The target is the regulatory protein ArsR from the Bacillus cereus group.

Target sequence: MKNLEKYRGFADKLEDFADKLKIMAHPDRLRILNLLMEGDSKNGKQIYKELNMAQSTLSQHLTKLRMHQLIYGRRKGVEIYYDINDSLVCKVIGILSEDSSKKKAV

Starting nanobody sequence: QVQLQESGGGLVQPGGSLRLSCAASGFTFNTLRTSWVRQAPGEGREWVSSIYLGGGYIFYAKSVKGRFTIARDNVKNTLYLLMDSLKSDDTAVYYCAKYDVSEGPHSESWGQGTQVTVSS

Modelled complex:
Amino acid sequence: MKNLEKYRGFADKLEDFADKLKIMAHPDRLRILNLLMEGDSKNGKQIYKELNMAQSTLSQHLTKLRMHQLIYGRRKGVEIYYDINDSLVCKVIGILSEDSSKKKAV
Amino acid sequence: QVQLQESGGGLVQPGGSLRLSCAASGFTFNTLRTSWVRQAPGEGREWVSSIYLGGGYIFYAKSVKGRFTIARDNVKNTLYLLMDSLKSDDTAVYYCAKYDVSEGPHSESWGQGTQVTVSS
Repeated sequence: MKNLEKYRGFADKLEDFADKLKIMAHPDRLRILNLLMEGDSKNGKQIYKELNMAQSTLSQHLTKLRMHQLIYGRRKGVEIYYDINDSLVCKVIGILSEDSSKKKAV
Repeated sequence: QVQLQESGGGLVQPGGSLRLSCAASGFTFNTLRTSWVRQAPGEGREWVSSIYLGGGYIFYAKSVKGRFTIARDNVKNTLYLLMDSLKSDDTAVYYCAKYDVSEGPHSESWGQGTQVTVSS
């Protein structure tokens, strides 16, 4: 049990950060996250078609990403739509996607 | 309580320009994502553009890239969509959406929308 209130925030951040990085450290999961960054939410069919990934493999990756709160799923009709749920993901994918345009507010 | 209000829509001719605004109240710092989405009559929602982490990263739908520009004024907490070279296919109700992880998982806010009509 965590018992150091002053350091709980810092220690929790490092442990949480390391866990998230470990989950992101897979090429298929990085491709899924990048696909979700470059669009609106997508259902599983859209994701597996765009990435040419077997449905069972995709399901396992989506489960891991959801369990660690990197993405979330929302039911829309008969489908579940996925989207990014974490600011660390945005930073990591953004850095890796150096081709993304960076436009500041006017 | 986060509230979003779109404005700036209207009727324009093909090739025209519009600037949409989305004012936010219930102000939150470092919003994960704010987006423009649109919905034409009888159609599903179509994503238009997103801006992440207060302006660090910007993405556009292929159908609008090069014609639309998303911008954010972090001081005013206002999102803009500058639309140039408008086509009839751009006719839709435009919504801004704001997603902020700091407000918990699945927190997503929508405005009431602003109508854009492009007709000859």

Every structure and binding effect described here is computed, and none has been measured.

The first candidate is R33L (positions run sequentially along each chain, with no antibody numbering scheme). Versus the template, meaning the best design so far and for now the starting nanobody, it is predicted to bind far worse. Binder Arg33, in CDR1, forms a salt bridge with target Asp83, and with leucine there the binder cannot be placed reliably. Leucine has no charge to offer the carboxylate, which suggests that this pairing anchors the complex.

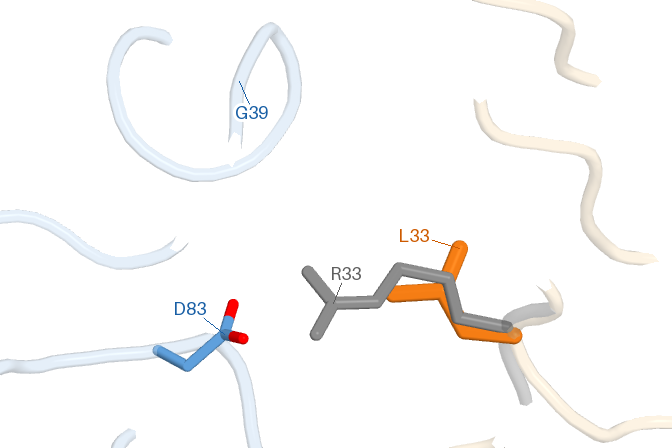
R33L overlaid on the template's pose, with the old side chain in gray, the new one in orange, and target Gly39 and Asp83 in blue. These views use one predicted model apiece and draw its polar contacts as dashes; only those that persist from model to model count as bonds in the text.

After G56D, in CDR2, the binder is expected to bind tighter. Neither glycine nor aspartate holds a steady contact with the target, and binder Leu32 and Trp47 lose their packing against target Asn85 and Asp40, respectively. The contacts therefore do not explain the gain. G56D is carried forward into the template.

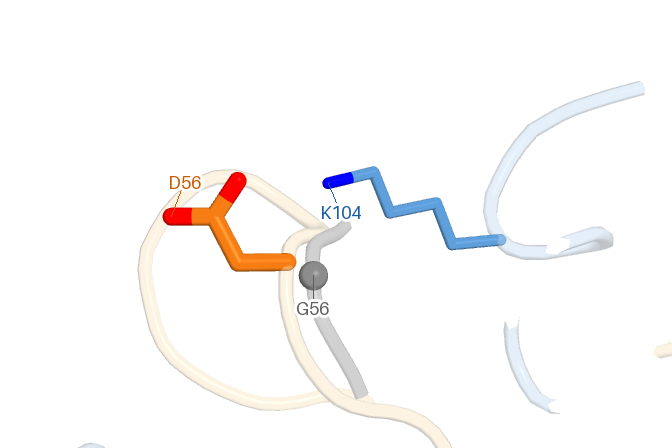
G56D, shown with target Lys104.

Against the template, the V101S variant ties on predicted affinity. In CDR3, binder Val101 only grazes target Asn85, whereas the serine hydroxyl can hydrogen-bond to it. The binder shifts, adding packing from its Leu32 to target Asn85 and Ser87 and from its Trp47 to target Asp40. The new bond may only repay the cost of stripping water from polar groups, and valine stays.

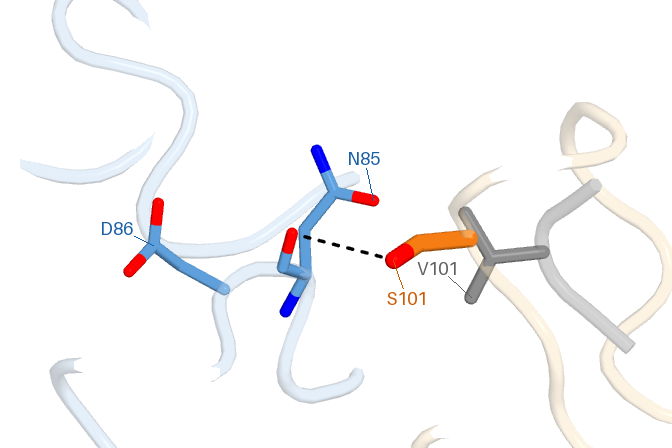
V101S, shown with target Asn85 and Asp86.

The sequence containing Y57R is modelled as binding the target far more loosely. Binder Tyr57, in CDR2, lies against target Cys90, Lys91 and Gly94 on a helix, and the arginine variant finds no credible binding position. A flat ring probably suits the shallow surface at the glycine, while arginine would bring a positive charge toward the lysine.

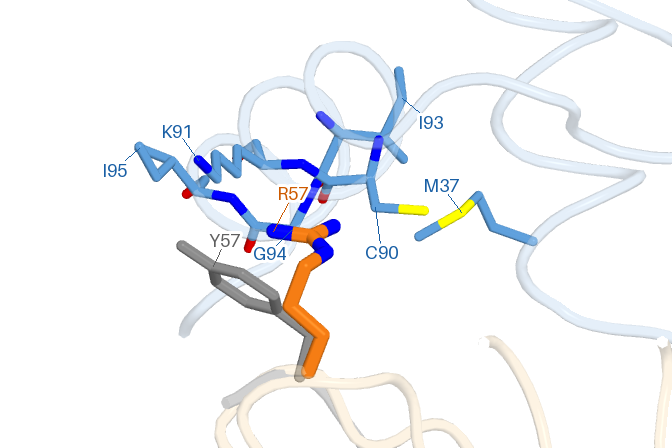
Y57R overlaid on the template's pose, with target residues including Cys90, Lys91 and Gly94.

In silico, L32I+R33E+Y52H+V101E should lower affinity for the target sharply. In the template, binder Leu32 rests on target Ile84, and binder Arg33 pairs with target Asp83 while bonding to the Gly39 backbone. Binder Tyr52 bonds to the backbone of target Met37 and covers Met37 and Cys90, and binder Val101 brushes target Asn85. The variant gives no dependable complex. Charge reversal opposite target Asp83 is a plausible cause, consistent with R33L, but it is not isolated here.

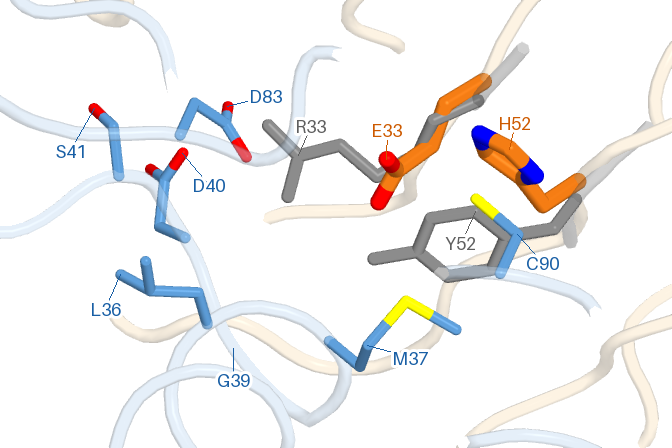
R33E and Y52H overlaid on the template's pose, with target residues including Met37, Gly39, Asp83 and Cys90.

Versus the template, Y52F+F59Y+Y99N+E108N is predicted to bind about equally well. In CDR2, Phe52 keeps the packing on target Met37 and Cys90 but lacks the hydroxyl for the backbone bond, while binder Tyr59 stays on target Met37 and Glu38 and hydrogen-bonds to Ser97. In CDR3, Asn99 only skims target Tyr72 and Asp83, where tyrosine rested on the latter, and binder Asn108 gives up a salt bridge to target Lys76. In the shifted pose, binder Arg33 gains bonds to the backbone of target Leu36 and Met37. Gains and losses may cancel, and the template is unchanged.

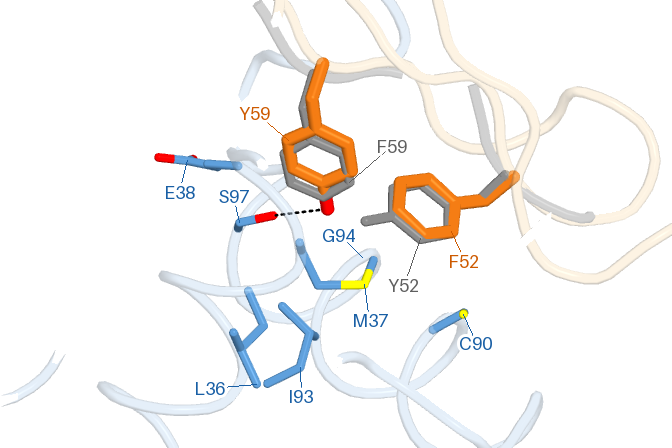
F59Y and Y52F, with target residues including Met37, Glu38, Cys90 and Ser97.

After V101G, the binder is expected to bind much as before. Valine's light touch on target Asn85 becomes equally faint contact with target Tyr72, Ile84 and Asn85, and binder Leu32 regains its packing on that asparagine. The valine side chain appears to contribute little, though it remains in the template.

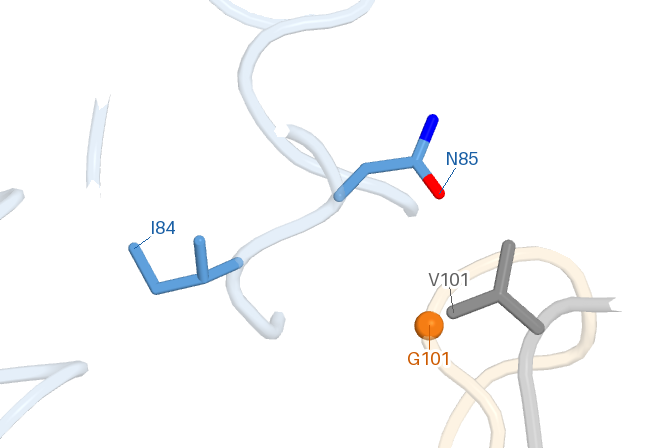
V101G, shown with target Ile84 and Asn85.

Against the template, the L53M+Y57R+F59S+Y99F variant loses heavily on predicted affinity. No trustworthy pose emerges. Beforehand, binder Leu53 and Tyr57 together cover target Ser87, Cys90, Lys91 and Gly94, binder Phe59 covers target Met37, Glu38 and Ser97, and binder Tyr99 leans on target Asp83. Two aromatic rings leave CDR2 at once, but Y57R alone does comparable damage, so the other mutations cannot be judged.

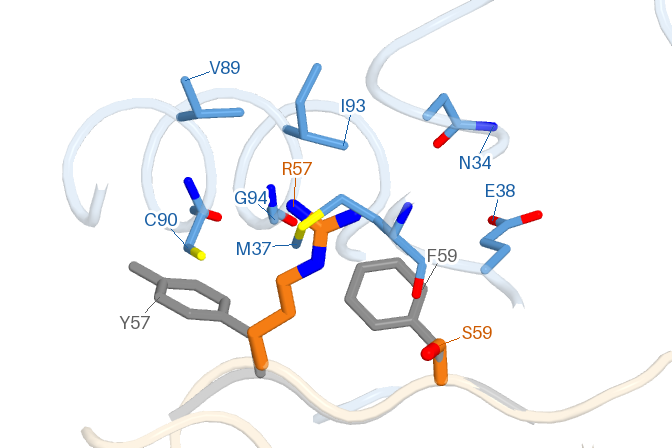
Y57R and F59S overlaid on the template's pose, with target residues including Met37, Glu38, Cys90 and Gly94.

The sequence containing V101N binds with essentially unchanged computed tightness and is not adopted. Asparagine grazes target Tyr72 and Asn85, much as valine grazes Asn85. With serine, glycine and asparagine all neutral, binder position 101 looks like a tolerant spot at the rim of the interface.

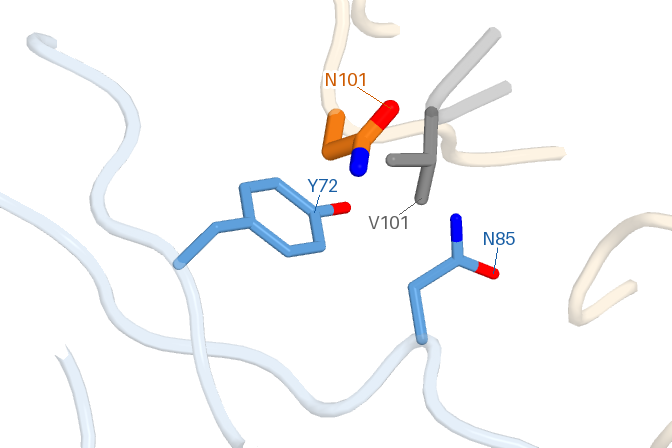
V101N, with the template overlaid on the new pose, beside target Tyr72 and Asn85.

In silico, G55D+I58T+Y99L+E108P should lower affinity for the target. In CDR2, position 55 has no lasting contact either way, and Thr58 adds only a faint touch on target Lys104 and Ala105. In CDR3, Leu99 merely brushes target Asp83 and Ile84, losing the ring's packing on Asp83, and binder Pro108 drops the salt bridge to target Lys76. The CDR3 losses could be responsible, although similar ones are tolerated in the candidate containing Y99N+E108N.

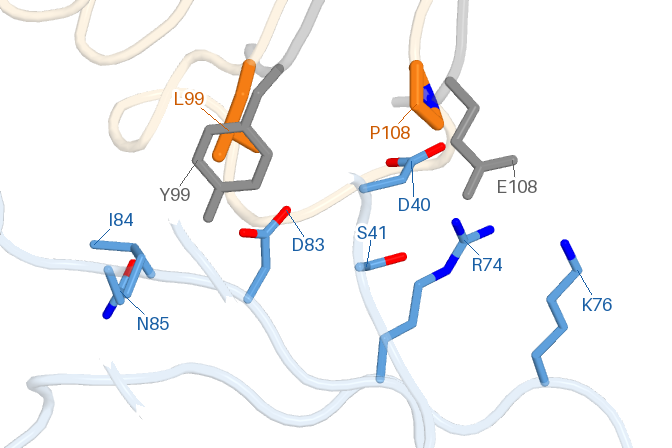
Y99L and E108P, with target residues including Lys76, Asp83 and Ile84.

Versus the template, Y99R is predicted to bind better. Where this CDR3 tyrosine simply rests against target Asp83, arginine forms a salt bridge with it and hydrogen-bonds to the backbone of target Ile84. A long, positive hydrogen-bond donor seems well matched to a strand offering both a carboxylate and a backbone carbonyl. The pose also moves, so that binder Lys65 pairs with target Asp99 and binder Glu108 parts from target Lys76. Y99R joins G56D in the template.

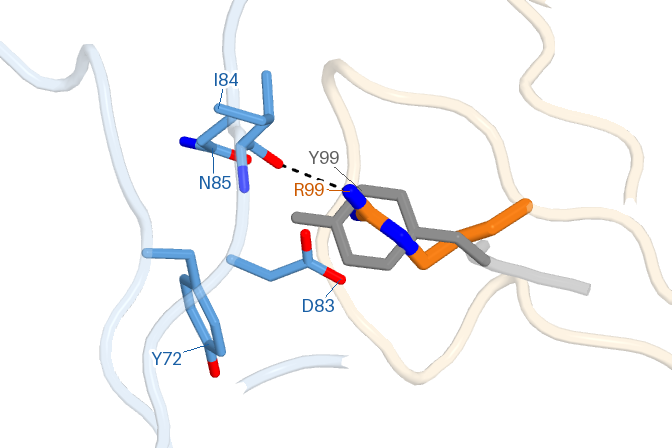
Y99R, shown with target Tyr72, Asp83, Ile84 and Asn85.

After G55D, the binder is expected to bind more loosely. Binder Gly55 has no stable partner, whereas the aspartate lies against target Lys103 without forming a salt bridge. Meanwhile, binder Pro105 loses its packing on target Arg74. That loss, or reduced backbone freedom in CDR2, may outweigh the added contact in this template.

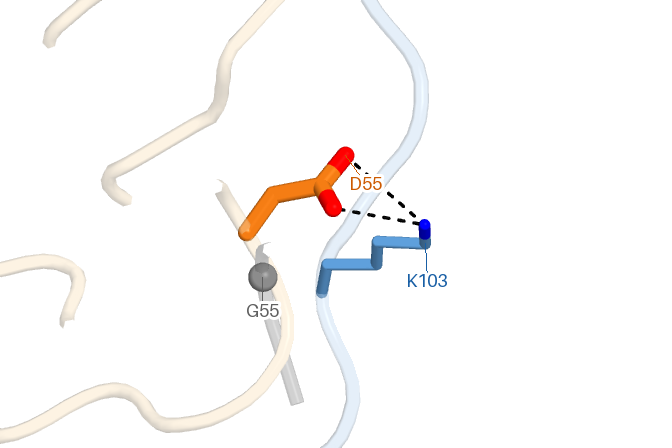
G55D, shown with target Lys103.

Against the template, the I51L+D56E+R99A+S102K variant loses on predicted affinity. Binder Asp56, which by now forms a salt bridge with target Lys104, becomes a glutamate that just reaches target Ser101. Binder Ala99 cannot keep arginine's bonds to target Asp83 and Ile84. Binder position 102 loses a slight contact with target Asn85, position 51 stays out of the interface, and the pose shifts. The missing salt bridges are the likeliest cause, but their shares cannot be separated.

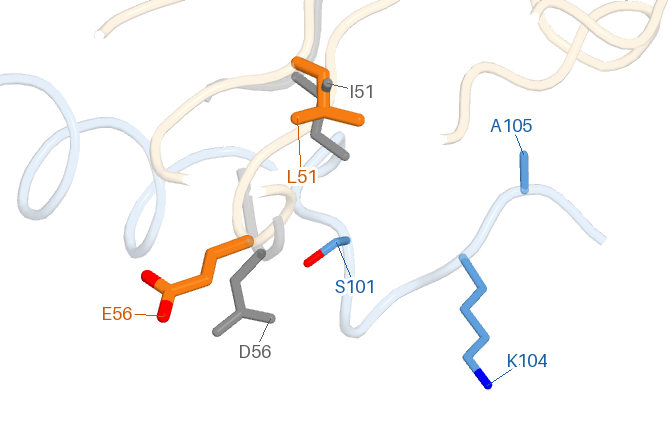
D56E and I51L, shown with target Ser101, Lys104 and Ala105.

The sequence containing P105I is modelled as binding about as tightly as the template. Binder Pro105, in CDR3, sits against target Tyr72 and Arg74, while isoleucine keeps neither contact. As the binder resettles, its His106 takes up target Tyr72 and its Leu32 meets target Ile84, but its Phe59 leaves target Ser97 and its Lys65 leaves target Asp99. The exchange appears even, and proline stays.

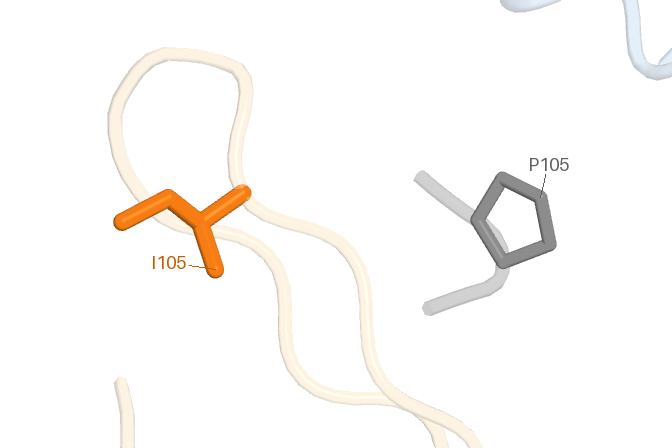
P105I, with the template overlaid on the new pose and no target residue near enough to draw.

In silico, D56R should lower affinity for the target. Binder Asp56 both packs against target Lys104 and pairs with its charge, whereas arginine finds no steady partner and the pose moves. A positive side chain is probably a poor fit beside the target's lysine-rich tail.

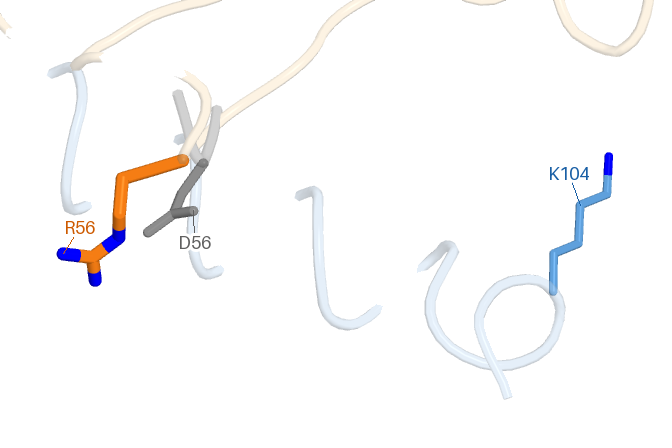
D56R, shown with target Lys104.

Versus the template, D56G+I58T+R99H+S102N is predicted to bind far worse. Binder Gly56 loses the salt bridge to target Lys104. Binder His99, shorter than arginine and mostly neutral, loses the one to target Asp83 and only skims Ile84 and Asn85. Faint contacts from binder positions 58 and 102 vanish, and in the altered pose binder Lys65 separates from target Asp99, though binder Arg33 gains a bond to the target Gly39 backbone. Replacing both adopted mutations together plausibly explains the size of the drop.

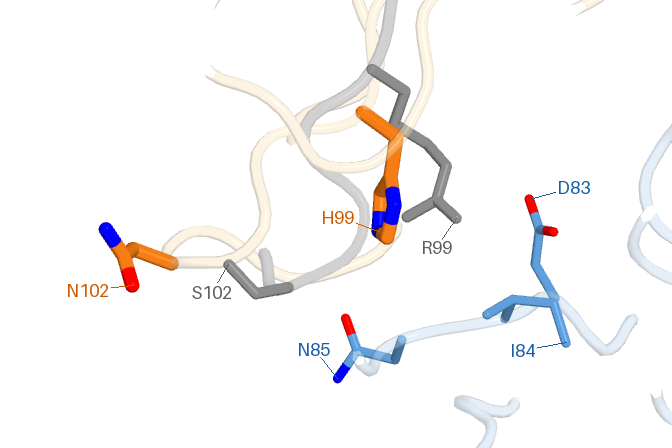
R99H and S102N, shown with target Asp83, Ile84 and Asn85.

After R33N+I58V+F59K+E103Q, the binder is expected to bind far more loosely, and its position on the target becomes uncertain. Binder Ile58 and Glu103 make only glancing contacts in the template. Suspicion therefore falls on removing the charge of binder Arg33 from target Asp83, and on putting lysine where binder Phe59 covers target Met37, Glu38 and Ser97. Neither change is tested alone.

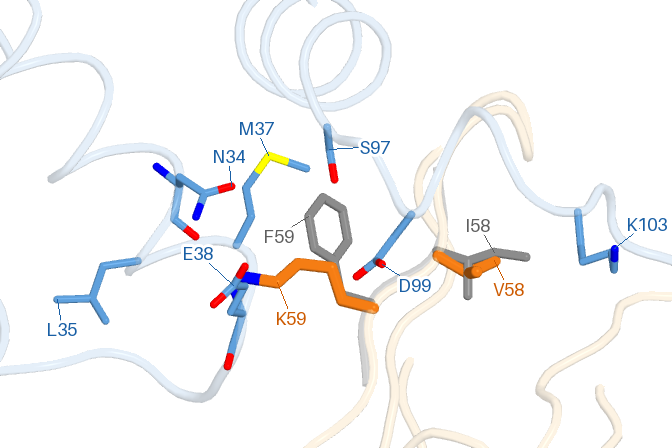
F59K and I58V overlaid on the template's pose, with target residues including Met37, Glu38, Ser97 and Lys103.

Against the template, the D56W variant loses on predicted affinity. Tryptophan gives up the salt bridge to target Lys104 and finds no surface for its ring, and binder Lys65 loses its pairing with target Asp99. Since aspartate also outperforms glycine and arginine, a small acidic side chain seems to suit this position better than bulk.

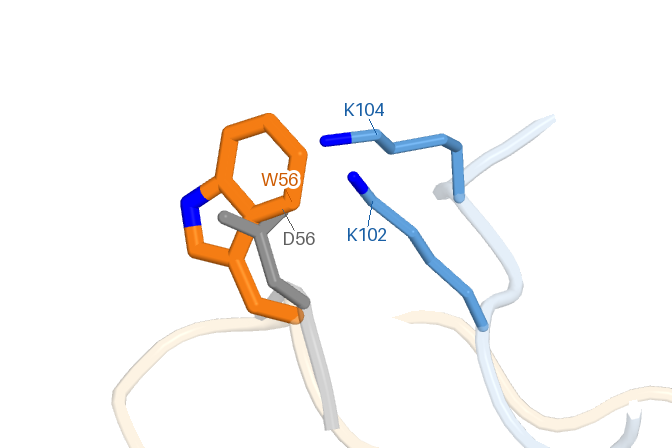
D56W, shown with target Lys102 and Lys104.

The sequence containing F29S+G55D+P105K+H106P is computed to bind the target more tightly and becomes the template. Binder positions 29, in CDR1, and 55, in CDR2, have no steady contact before or after. Binder Lys105 gives up proline's contacts with target Tyr72 and Arg74, but the new binder Pro106 settles against that tyrosine. The pose shifts, and binder Leu32 gains packing on target Ile84, Asn85 and Ser87. A reshaped CDR3 may seat the binder better, but no single mutation can be credited, and G55D alone is unfavorable.

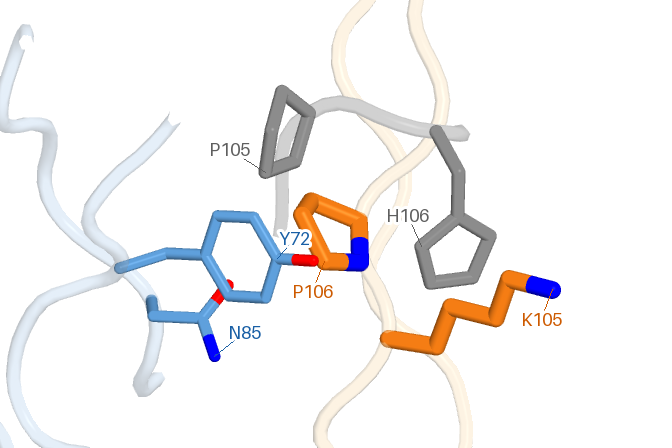
P105K and H106P, with the previous template overlaid on the new pose, beside target Tyr72 and Asn85.

This candidate is the best design overall, carrying F29S+G55D+G56D+Y99R+P105K+H106P. It is predicted to bind far better than the starting nanobody, and its interface is modelled with confidence.

Final sequence: QVQLQESGGGLVQPGGSLRLSCAASGFTSNTLRTSWVRQAPGEGREWVSSIYLGDDYIFYAKSVKGRFTIARDNVKNTLYLLMDSLKSDDTAVYYCAKRDVSEGKPSESWGQGTQVTVSS

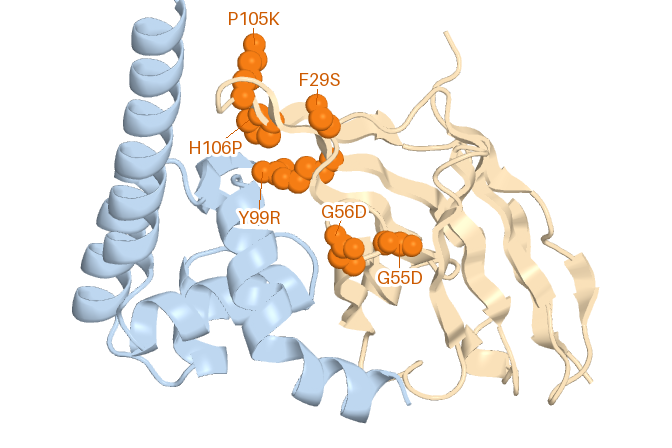
The whole final complex, with the target in pale blue, the binder in pale orange and the side chains that differ from the start as orange spheres.

The predictions favor a binder that meets target Asp83 with positive charge, from arginines at binder positions 33 and 99, the latter also hydrogen-bonding to target Asn85 and the Ile84 backbone. They also favor aromatic and hydrophobic cover for the target helices around Met37 and Cys90, supplied by binder Tyr52, Leu53, Tyr57 and Phe59, with framework Trp47 on target Glu38 and Gly39. Nonpolar packing from binder Leu32 along target Ile84 to Ser87, and from binder Pro106 on target Tyr72, extends the site.

Aspartate is the preferred residue among those tried at binder position 56, although its salt bridge to target Lys104 is not among the final contacts. Binder position 101 tolerates small neutral residues, and binder Glu108 ends up near the like charge of target Asp83, at an untested cost. The predictions argue against removing either arginine, putting arginine at binder position 56 or 57, or putting tryptophan at 56. With less certainty, because the evidence comes only from combined mutations, they also favor keeping an aromatic ring at binder position 59.